Interviewer: The target is L-rhamnose mutarotase from Staphylococcaceae: MNKIANVMYVKKGCYEEYKKRHDLIWPEMKEMLKNHGVSNYHIYLNEKNGELFTVLDIENQSLYSEIANHKICQEWWDYMADIMYVNSDNSPKYQLLKEVFFLE

The starting design is a 74-residue minibinder: SSEQEFMRAFLAFLKTIDEESPDFEKMMEKFIKMAKENGFKHLAPFFKRIFRRYKRRKKRKKKKKKRKKKKKKS

In silico complex, binder last:
């Protein structure tokens, strides 16, 4: 198991809507993530500026990399695109974060 | 909510429909119209983004077919 952390960005005024949509996450999206080795997926919002810090476990990078090509993932991007900062293909703008400390 | 129920109907449609069916585009237009008529502010733009992605895929498939046809002729 490897741990990944990213930051993504939700638009101002959309924080409650972001939470609502994830509380009602599509069963197909949830199943797709699990089938691609994703677990322990946490998203933390900095309400000052709309930063969404994600932390998750992945089985391996190869399996994780396949998610972006999955139909349900791209449909989820299209769904979320009105409330997030996104690329031209509606994938979320993000930065990969470096782990600087771990305590077992 | 009626909005969540409508979205679930749309997702079921996407799961079951053959996108090569002539009915796909008609049904997409119908879902967009119905979302607007019912005042589902988030759903009509979402359905439009789905439809745009489909059109891009269809355009890429059409280009790929043309290249194969030219290659067979040469």
């Amino acid at each position: 198991m490897n741990k990944i952390a990213n930051v993504m960005y939700v638009k101002k005024g959309c924080y409650e809507e972001y939470k609502k949509r994830h509380d009602l996450i599509w069963p197909e999206m949830k199943e797709m993530l699990k089938n691609h080795g994703v677990s322990n997926y946490h998203i933390y919002l900095n309400e000052k500026n709309g930063e969404l810090f994600t932390v998750l476990d992945i089985e391996n990078q190869s399996l994780y990399s396949e998610i972006a090509n999955h139909k349900i993932c791209q449909e989820w991007w299209d769904y979320m695109a009105d409330i997030m900062y996104v690329n031209s293909d509606n994938s979320p703008k993000y930065q990969l974060l470096k782990e600087v400390f771990f305590l077992e | 909510s009626s909005e969540q129920e409508f979205m679930r109907a749309f997702l079921a449609f996407l799961k079951t429909i053959d996108e090569e069916s002539p009915d796909f585009e008609k049904m997409m237009e119908k879902f967009i119209k119905m979302a607007k008529e019912n005042g589902f502010k988030h759903l009509a733009p979402f359905f439009k983004r789905i439809f745009r992605r489909y059109k891009r895929r269809k355009k890429r498939k059409k280009k790929k077919k043309k290249r194969k046809k030219k290659k067979k002729k040469s």

Where does it sit?

Designer: Its first and third helices cover a largely helical patch of the target, where W26 and Y79 offer aromatic surface amid the acidic E28, E75, D78 and D82. All structures and binding changes here are computed predictions, not observations. Each mutant is compared with the parent, the best design so far.

Interviewer: In the binder's third helix, R53 lies against target Q74, forms a salt bridge with D78 and hydrogen-bonds to the D89 backbone. R52 has no steady partner. If I introduce R52→Y and R53→K, does predicted binding go down?

Designer: Yes, it drops sharply, and the model cannot place the binder reliably. Lysine keeps the charge but may not bridge several partners as arginine's broad tip does. R52→Y could also contribute.

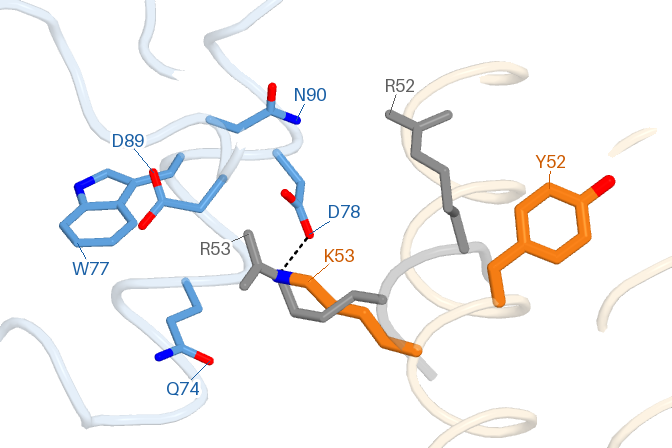
R53→K and R52→Y near target Q74, D78 and D89, with old side chains gray, new ones orange and target residues blue. In every panel, a dashed line is a polar contact in that particular model; the description keeps to bonds found in a majority of the models.

Interviewer: Binder Q4, in the first helix, rests on target L24. In the third, R49 contacts D78 and A81, bonds to the D78 backbone and pairs with D82, while R56 grazes S88. Say whether Q4→E, R49→S and R56→Y hurt or help.

Designer: They hurt predicted binding badly. E4 still meets L24, but Y56 has no steady contact and S49 only leans on D78, perhaps too short to reach its backbone. Binder H42 also loses its hydrogen bonds to target R21 and D82.

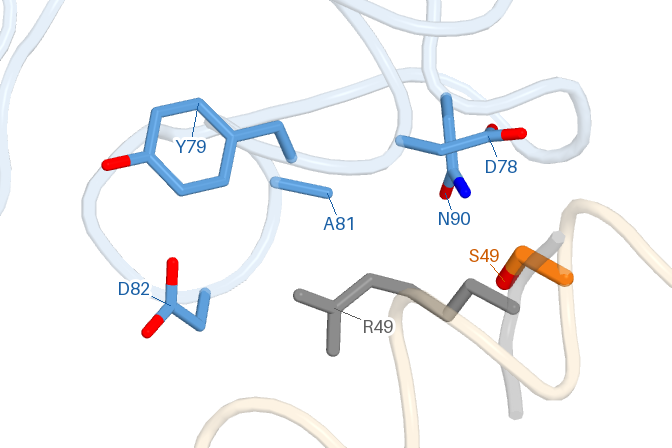
R49→S near target D78, A81 and D82.

Interviewer: Also in the third helix, F46 sits against target W26, D78 and Y79, and I50 against E75 and D78. Would one expect weaker predicted binding from F46→Y, I50→F and R53→A?

Designer: Yes, it is predicted to be much weaker, with no dependable docking. Alanine cannot supply R53's polar contacts, and the larger rings may crowd the interface.

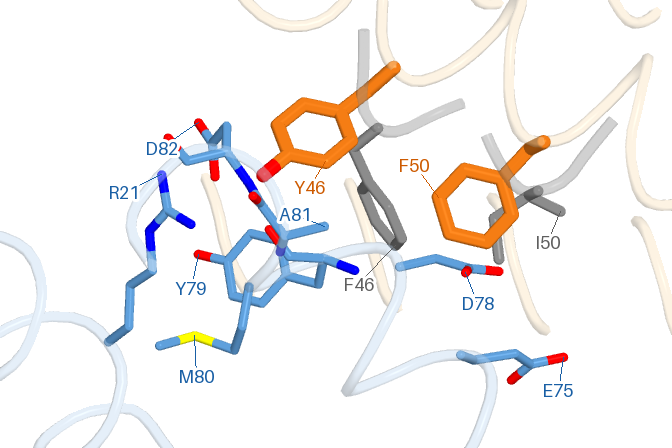
F46→Y and I50→F, overlaid on the parent's pose, near target E75, D78 and Y79.

Interviewer: Binder L14, in the first helix, makes a backbone hydrogen bond to target K71. If I combine L14→K with F46→Y and R56→V, does predicted binding go down?

Designer: Yes, it falls steeply and the placement is uncertain. R53 is intact, so other edits can unsettle the complex too. Lysine near K71 may be repelled, or tyrosine's hydroxyl may fit poorly.

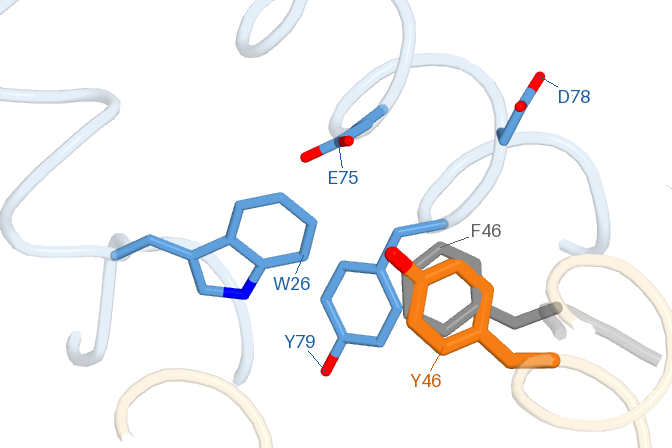
F46→Y near target W26, E75, D78 and Y79.

Interviewer: L11, in the first helix, rests on target W26. Do L11→Y and R53→N hurt or help?

Designer: They hurt heavily in the model, which finds no convincing arrangement. Asparagine is short and neutral, so it cannot form the D78 salt bridge, and tyrosine may be too bulky beside W26.

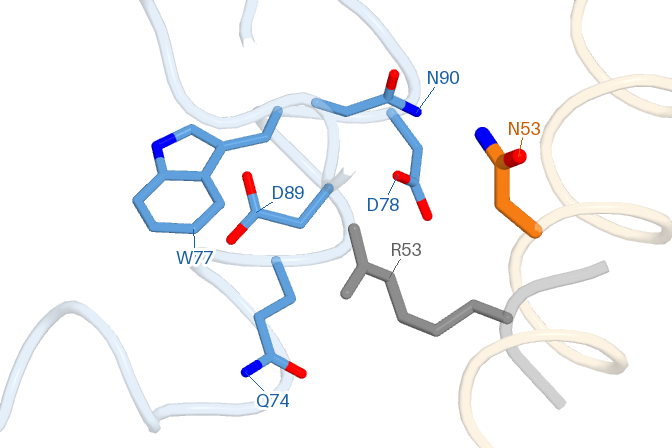
R53→N near target Q74, D78 and D89.

Interviewer: First-helix M7 touches target W26 and Y79, R49 holds D78, A81 and D82, and binder K72, in a loop, has no steady partner. Would one anticipate weaker predicted binding from M7→L, R49→N and K72→H?

Designer: No, better binding is predicted, and this becomes the parent. L7 keeps Y79, and H72 stays free. N49 gives up A81 and the salt bridge but retains the bond to the D78 backbone, which serine lacked. That bond may matter more than the charge, though no edit is isolated.

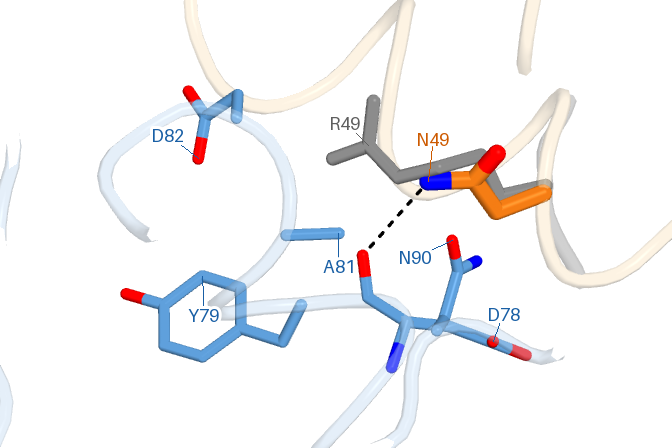
R49→N near target D78, A81 and D82.

Interviewer: Q4 still rests on target L24, I50 on E75 and D78, and R56 is near S88. If I introduce Q4→E, I50→N and R56→M, does computed binding go down?

Designer: Yes, it is predicted to plunge, without a trustworthy pose. Asparagine may replace nonpolar packing poorly, and the other edits make the binder less positive against an acidic patch.

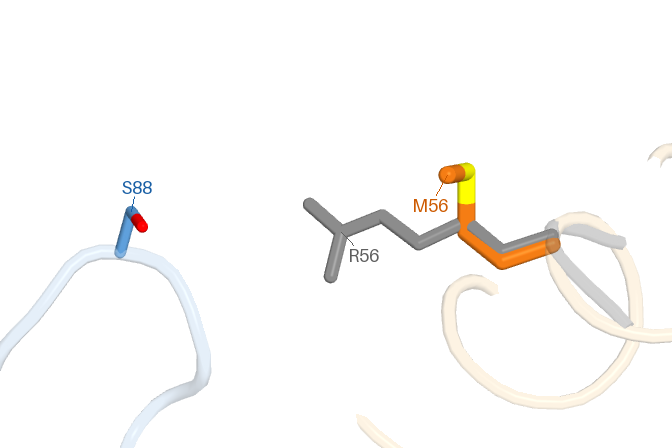
R56→M, overlaid on the parent's pose, near target S88.

Interviewer: Take the unpartnered R52 again, and R53 with its hold on target Q74, D78 and D89. Say whether R52→K and R53→H hurt or help.

Designer: They hurt greatly in the prediction, leaving the docking unresolved. R52→K is conservative, so I suspect the histidine, which is shorter than arginine and mostly uncharged.

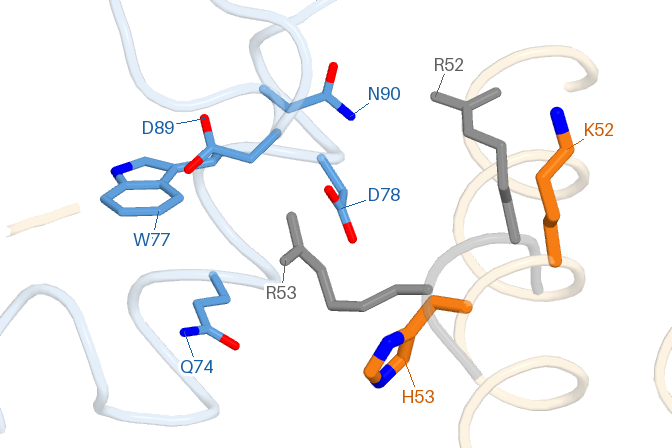
R53→H and R52→K, overlaid on the parent's pose, near target Q74, D78 and D89.

Interviewer: Binder F40 is a loop residue with no steady target contact, and I50 touches E75 and D78. Is F40→L with I50→V expected to bind less well?

Designer: Yes, weaker binding is predicted. V50 reaches only D78, and L40 stays uninvolved. Binder R8 gains a salt bridge to target E28, but H42 loses E17 and R21. Shrinking F40 may shift the nearby H42.

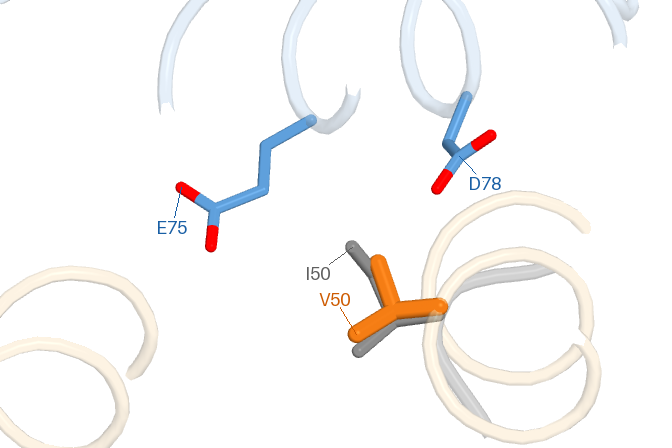
I50→V near target E75 and D78.

Interviewer: In the third helix, H42 touches target E17 and hydrogen-bonds to R21, while F46 covers W26, D78 and Y79. If I introduce H42→D and F46→V, does predicted binding go down?

Designer: Yes, the model shows a large drop and no settled position. Valine probably leaves a gap where the ring was, and aspartate brings negative charge near E17 and D82.

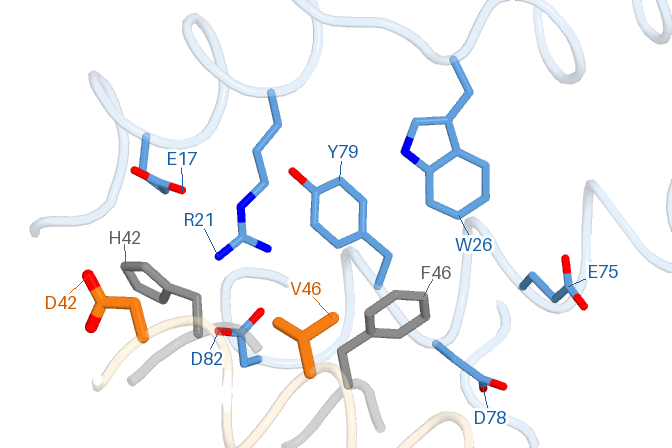
F46→V and H42→D near target E17, R21, W26 and Y79.

Interviewer: I50 and R53 both touch target D78. Do I50→V and R53→E hurt or help?

Designer: They hurt predicted binding severely, and no reliable complex emerges. Glutamate likely turns the attraction to D78 into repulsion.

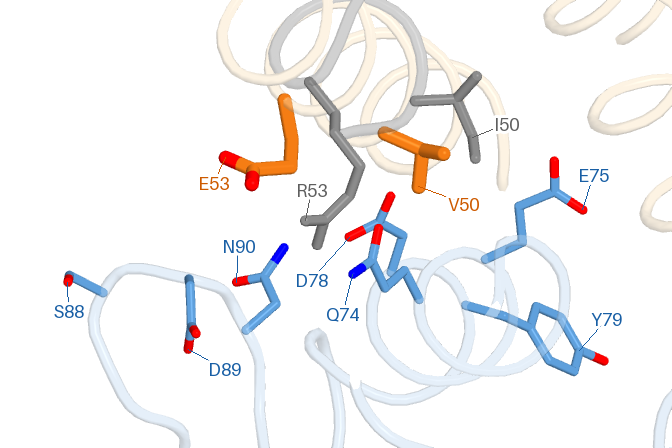
R53→E and I50→V, overlaid on the parent's pose, near target Q74, E75, D78 and D89.

Interviewer: L7 rests on target Y79, which F46 also touches along with W26 and D78. Would one anticipate weaker computed binding from L7→I and F46→W?

Designer: Yes, weaker binding is expected. I7 switches to W26, while W46 keeps its partners and adds a hydrogen bond to the E75 backbone. Binder R8 and P45 gain contacts too, but H42 loses target E17 and R21. The bigger ring may displace it.

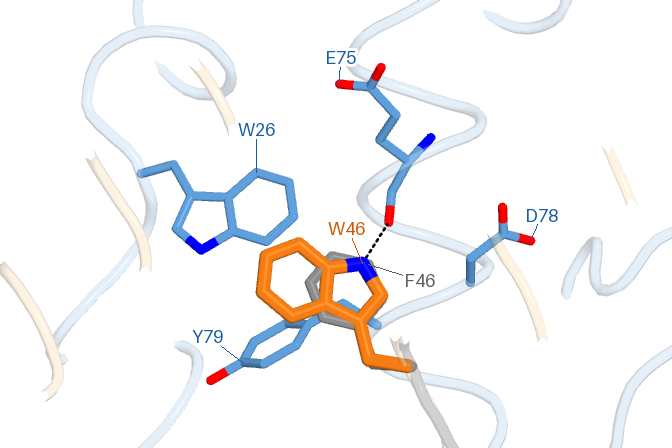
F46→W near target W26, E75, D78 and Y79.

Interviewer: Third-helix P45 has no steady partner, and I50 lies on target E75 and D78. If I introduce P45→N and I50→V, does predicted binding go down?

Designer: No, it goes up, and this is the new parent. N45 just brushes D82 and V50 just brushes D78, while H42 loses E17 but keeps R21. These contacts don't explain the gain. Since I50→V also appears in mutants that fare worse, replacing proline may be what helps, perhaps by restoring a backbone hydrogen bond in the helix.

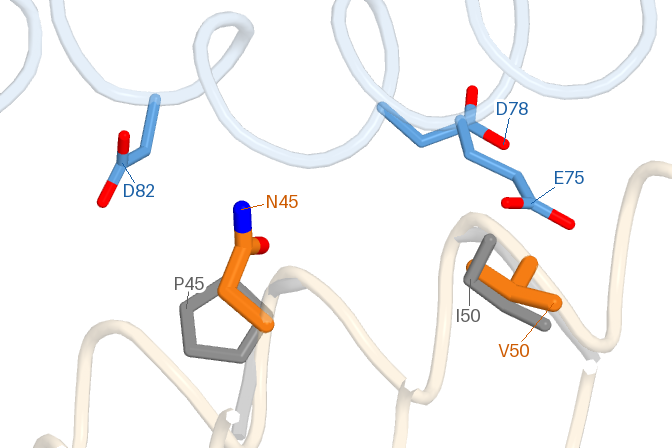
I50→V and P45→N near target E75, D78 and D82.

Interviewer: In this parent's first helix, R8 pairs with target E28, and L14 contacts K71 and E75. H42 hydrogen-bonds to R21 and D82. Say whether R8→M, L14→Y and H42→R hurt or help.

Designer: They hurt, by a wide computed margin. Y14 hydrogen-bonds to E75 and R42 pairs with D82, but R42 also puts positive charge beside target R21. M8 loses E28, Q4 leaves L24, and N49 loses its backbone bond. Repulsion and lost contacts seem to outweigh the gains.

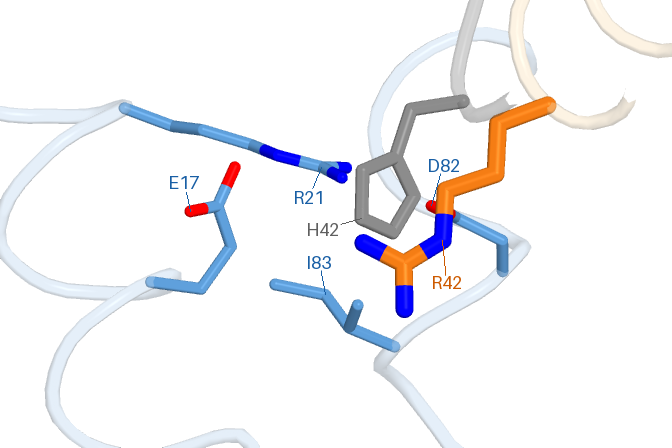
H42→R near target E17, R21 and D82.

Interviewer: Y54 and K59, in the third helix, make no steady target contact. Is Y54→V with K59→A expected to bind less well?

Designer: No, comparable binding is predicted, so the parent stays. Neither new residue engages the target, which probably explains it, though binder K15 gains some packing on target E28.

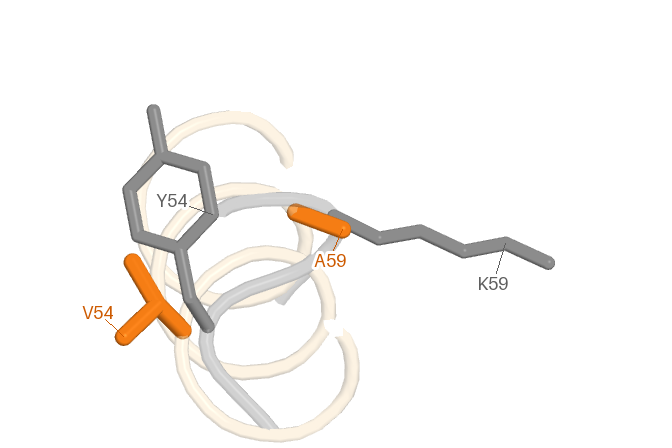
Y54→V and K59→A, with no target residue close enough to draw.

Interviewer: Binder E19, in a loop, lightly touches target K71, as N45 does D82 and V50 does D78. If I introduce E19→R, N45→P and V50→F, does modelled binding go down?

Designer: Yes, it drops. R19 pairs with E75 but sits near the like-charged K71. P45 rests on D82 and F50 on E75, while binder L14 loses both K71 and E75. Repulsion, crowding or the returning proline could each contribute.

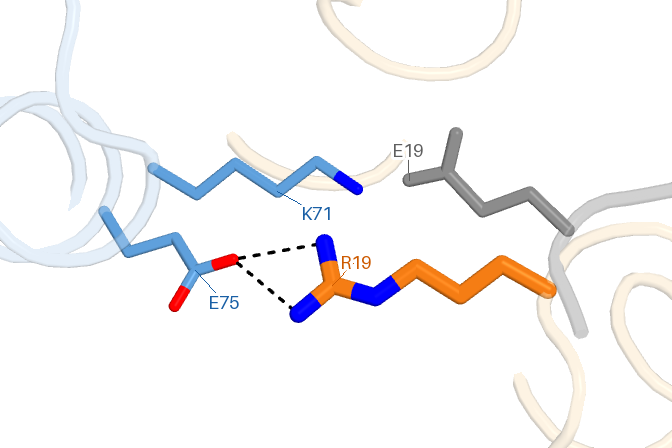
E19→R near target K71 and E75.

Interviewer: Binder M28 in the second helix, and A44 and K63 in the third, have no steady target partners. Do M28→I, A44→V and K63→A hurt or help?

Designer: Neither, by the prediction, and the parent stays. N45 settles against target D82, but the edited residues remain off the interface, which likely explains the tolerance.

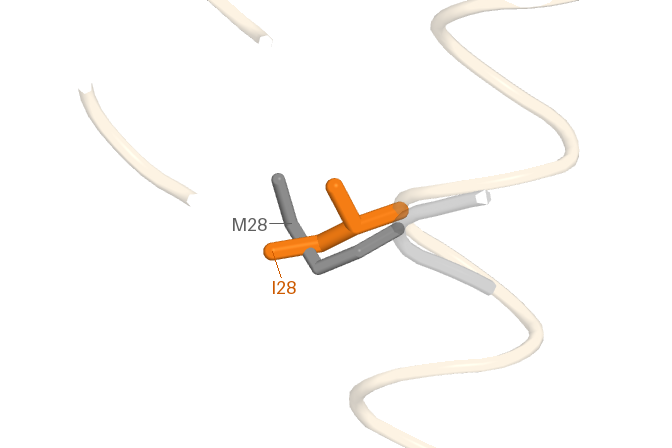
M28→I, with no target residue close enough to draw.

Interviewer: L7 touches target Y79, F46 now spans W26, E75, D78 and Y79, and R53 keeps its partners. Would one anticipate weaker predicted binding from L7→V, F46→H and R53→A?

Designer: Yes, it is expected to be far weaker, with the binder's position in doubt. Smaller or more polar side chains probably cover the target's aromatic rings poorly, and alanine removes the D78 salt bridge.

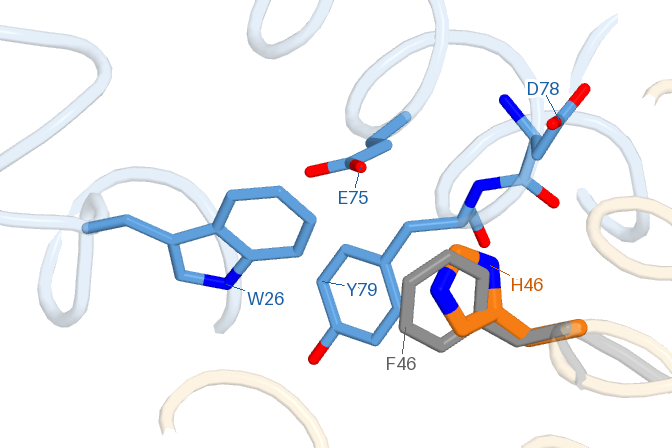
F46→H, overlaid on the parent's pose, near target W26, E75, D78 and Y79.

Interviewer: L11 and F46 share target W26, and R53 pairs with D78. If I introduce L11→F, F46→Y and R53→K, does computed binding go down?

Designer: Yes, predicted binding falls a long way, and no credible pose appears. The edits look conservative, but added bulk around W26 and the loss of arginine's branched tip may spoil a close fit.

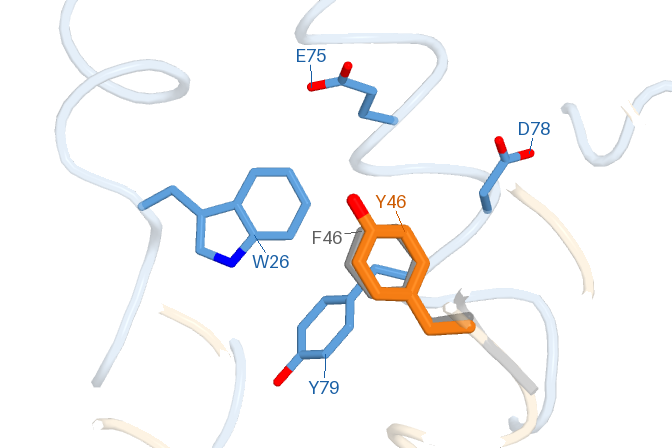
F46→Y near target W26, E75, D78 and Y79.

Interviewer: Which design comes out best overall?

Designer: The one carrying M7→L, P45→N, R49→N, I50→V and K72→H. It has a confidently modelled interface and is predicted to bind far better than the start. Its sequence is: SSEQEFLRAFLAFLKTIDEESPDFEKMMEKFIKMAKENGFKHLANFFKNVFRRYKRRKKRKKKKKKRKKKKHKS

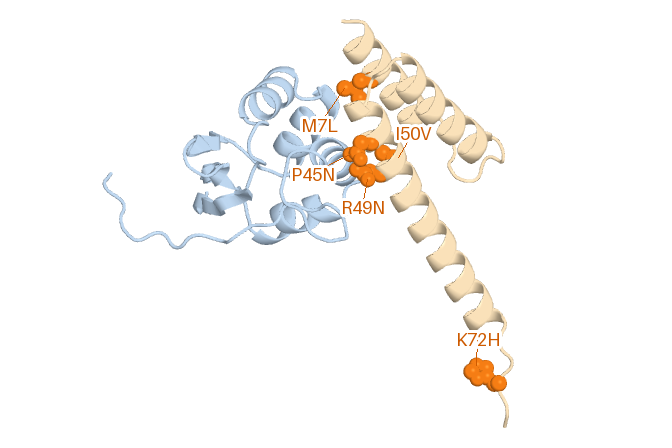
The final complex, with the target pale blue, the binder pale orange and side chains that differ from the start as orange spheres.

Interviewer: So what does this target want from a binder?

Designer: The predictions favor nonpolar cover for target W26 and Y79, from leucines at binder positions 7 and 11 and phenylalanine at 46. They favor arginine at 53, reaching Q74, D78 and D89. Every mutant replacing F46 or R53 fares worse, although always with other edits alongside.

Around that core, they favor histidine at 42 bonding to target R21 and D82, and a donor such as asparagine at 49 for the D78 backbone. Binder R8 and K15 supply positive charge for target E28, Q4 rests on L24, L14 meets K71 and E75, and R56 bonds to the S88 backbone. Asparagine at 45 with valine at 50 is favored over proline with isoleucine, while positions 28, 44, 54, 59 and 63 tolerate the edits tried.

The predictions argue against extra bulk around W26, negative charge facing D78, and positive charge beside target R21 or K71, even when it brings a new salt bridge.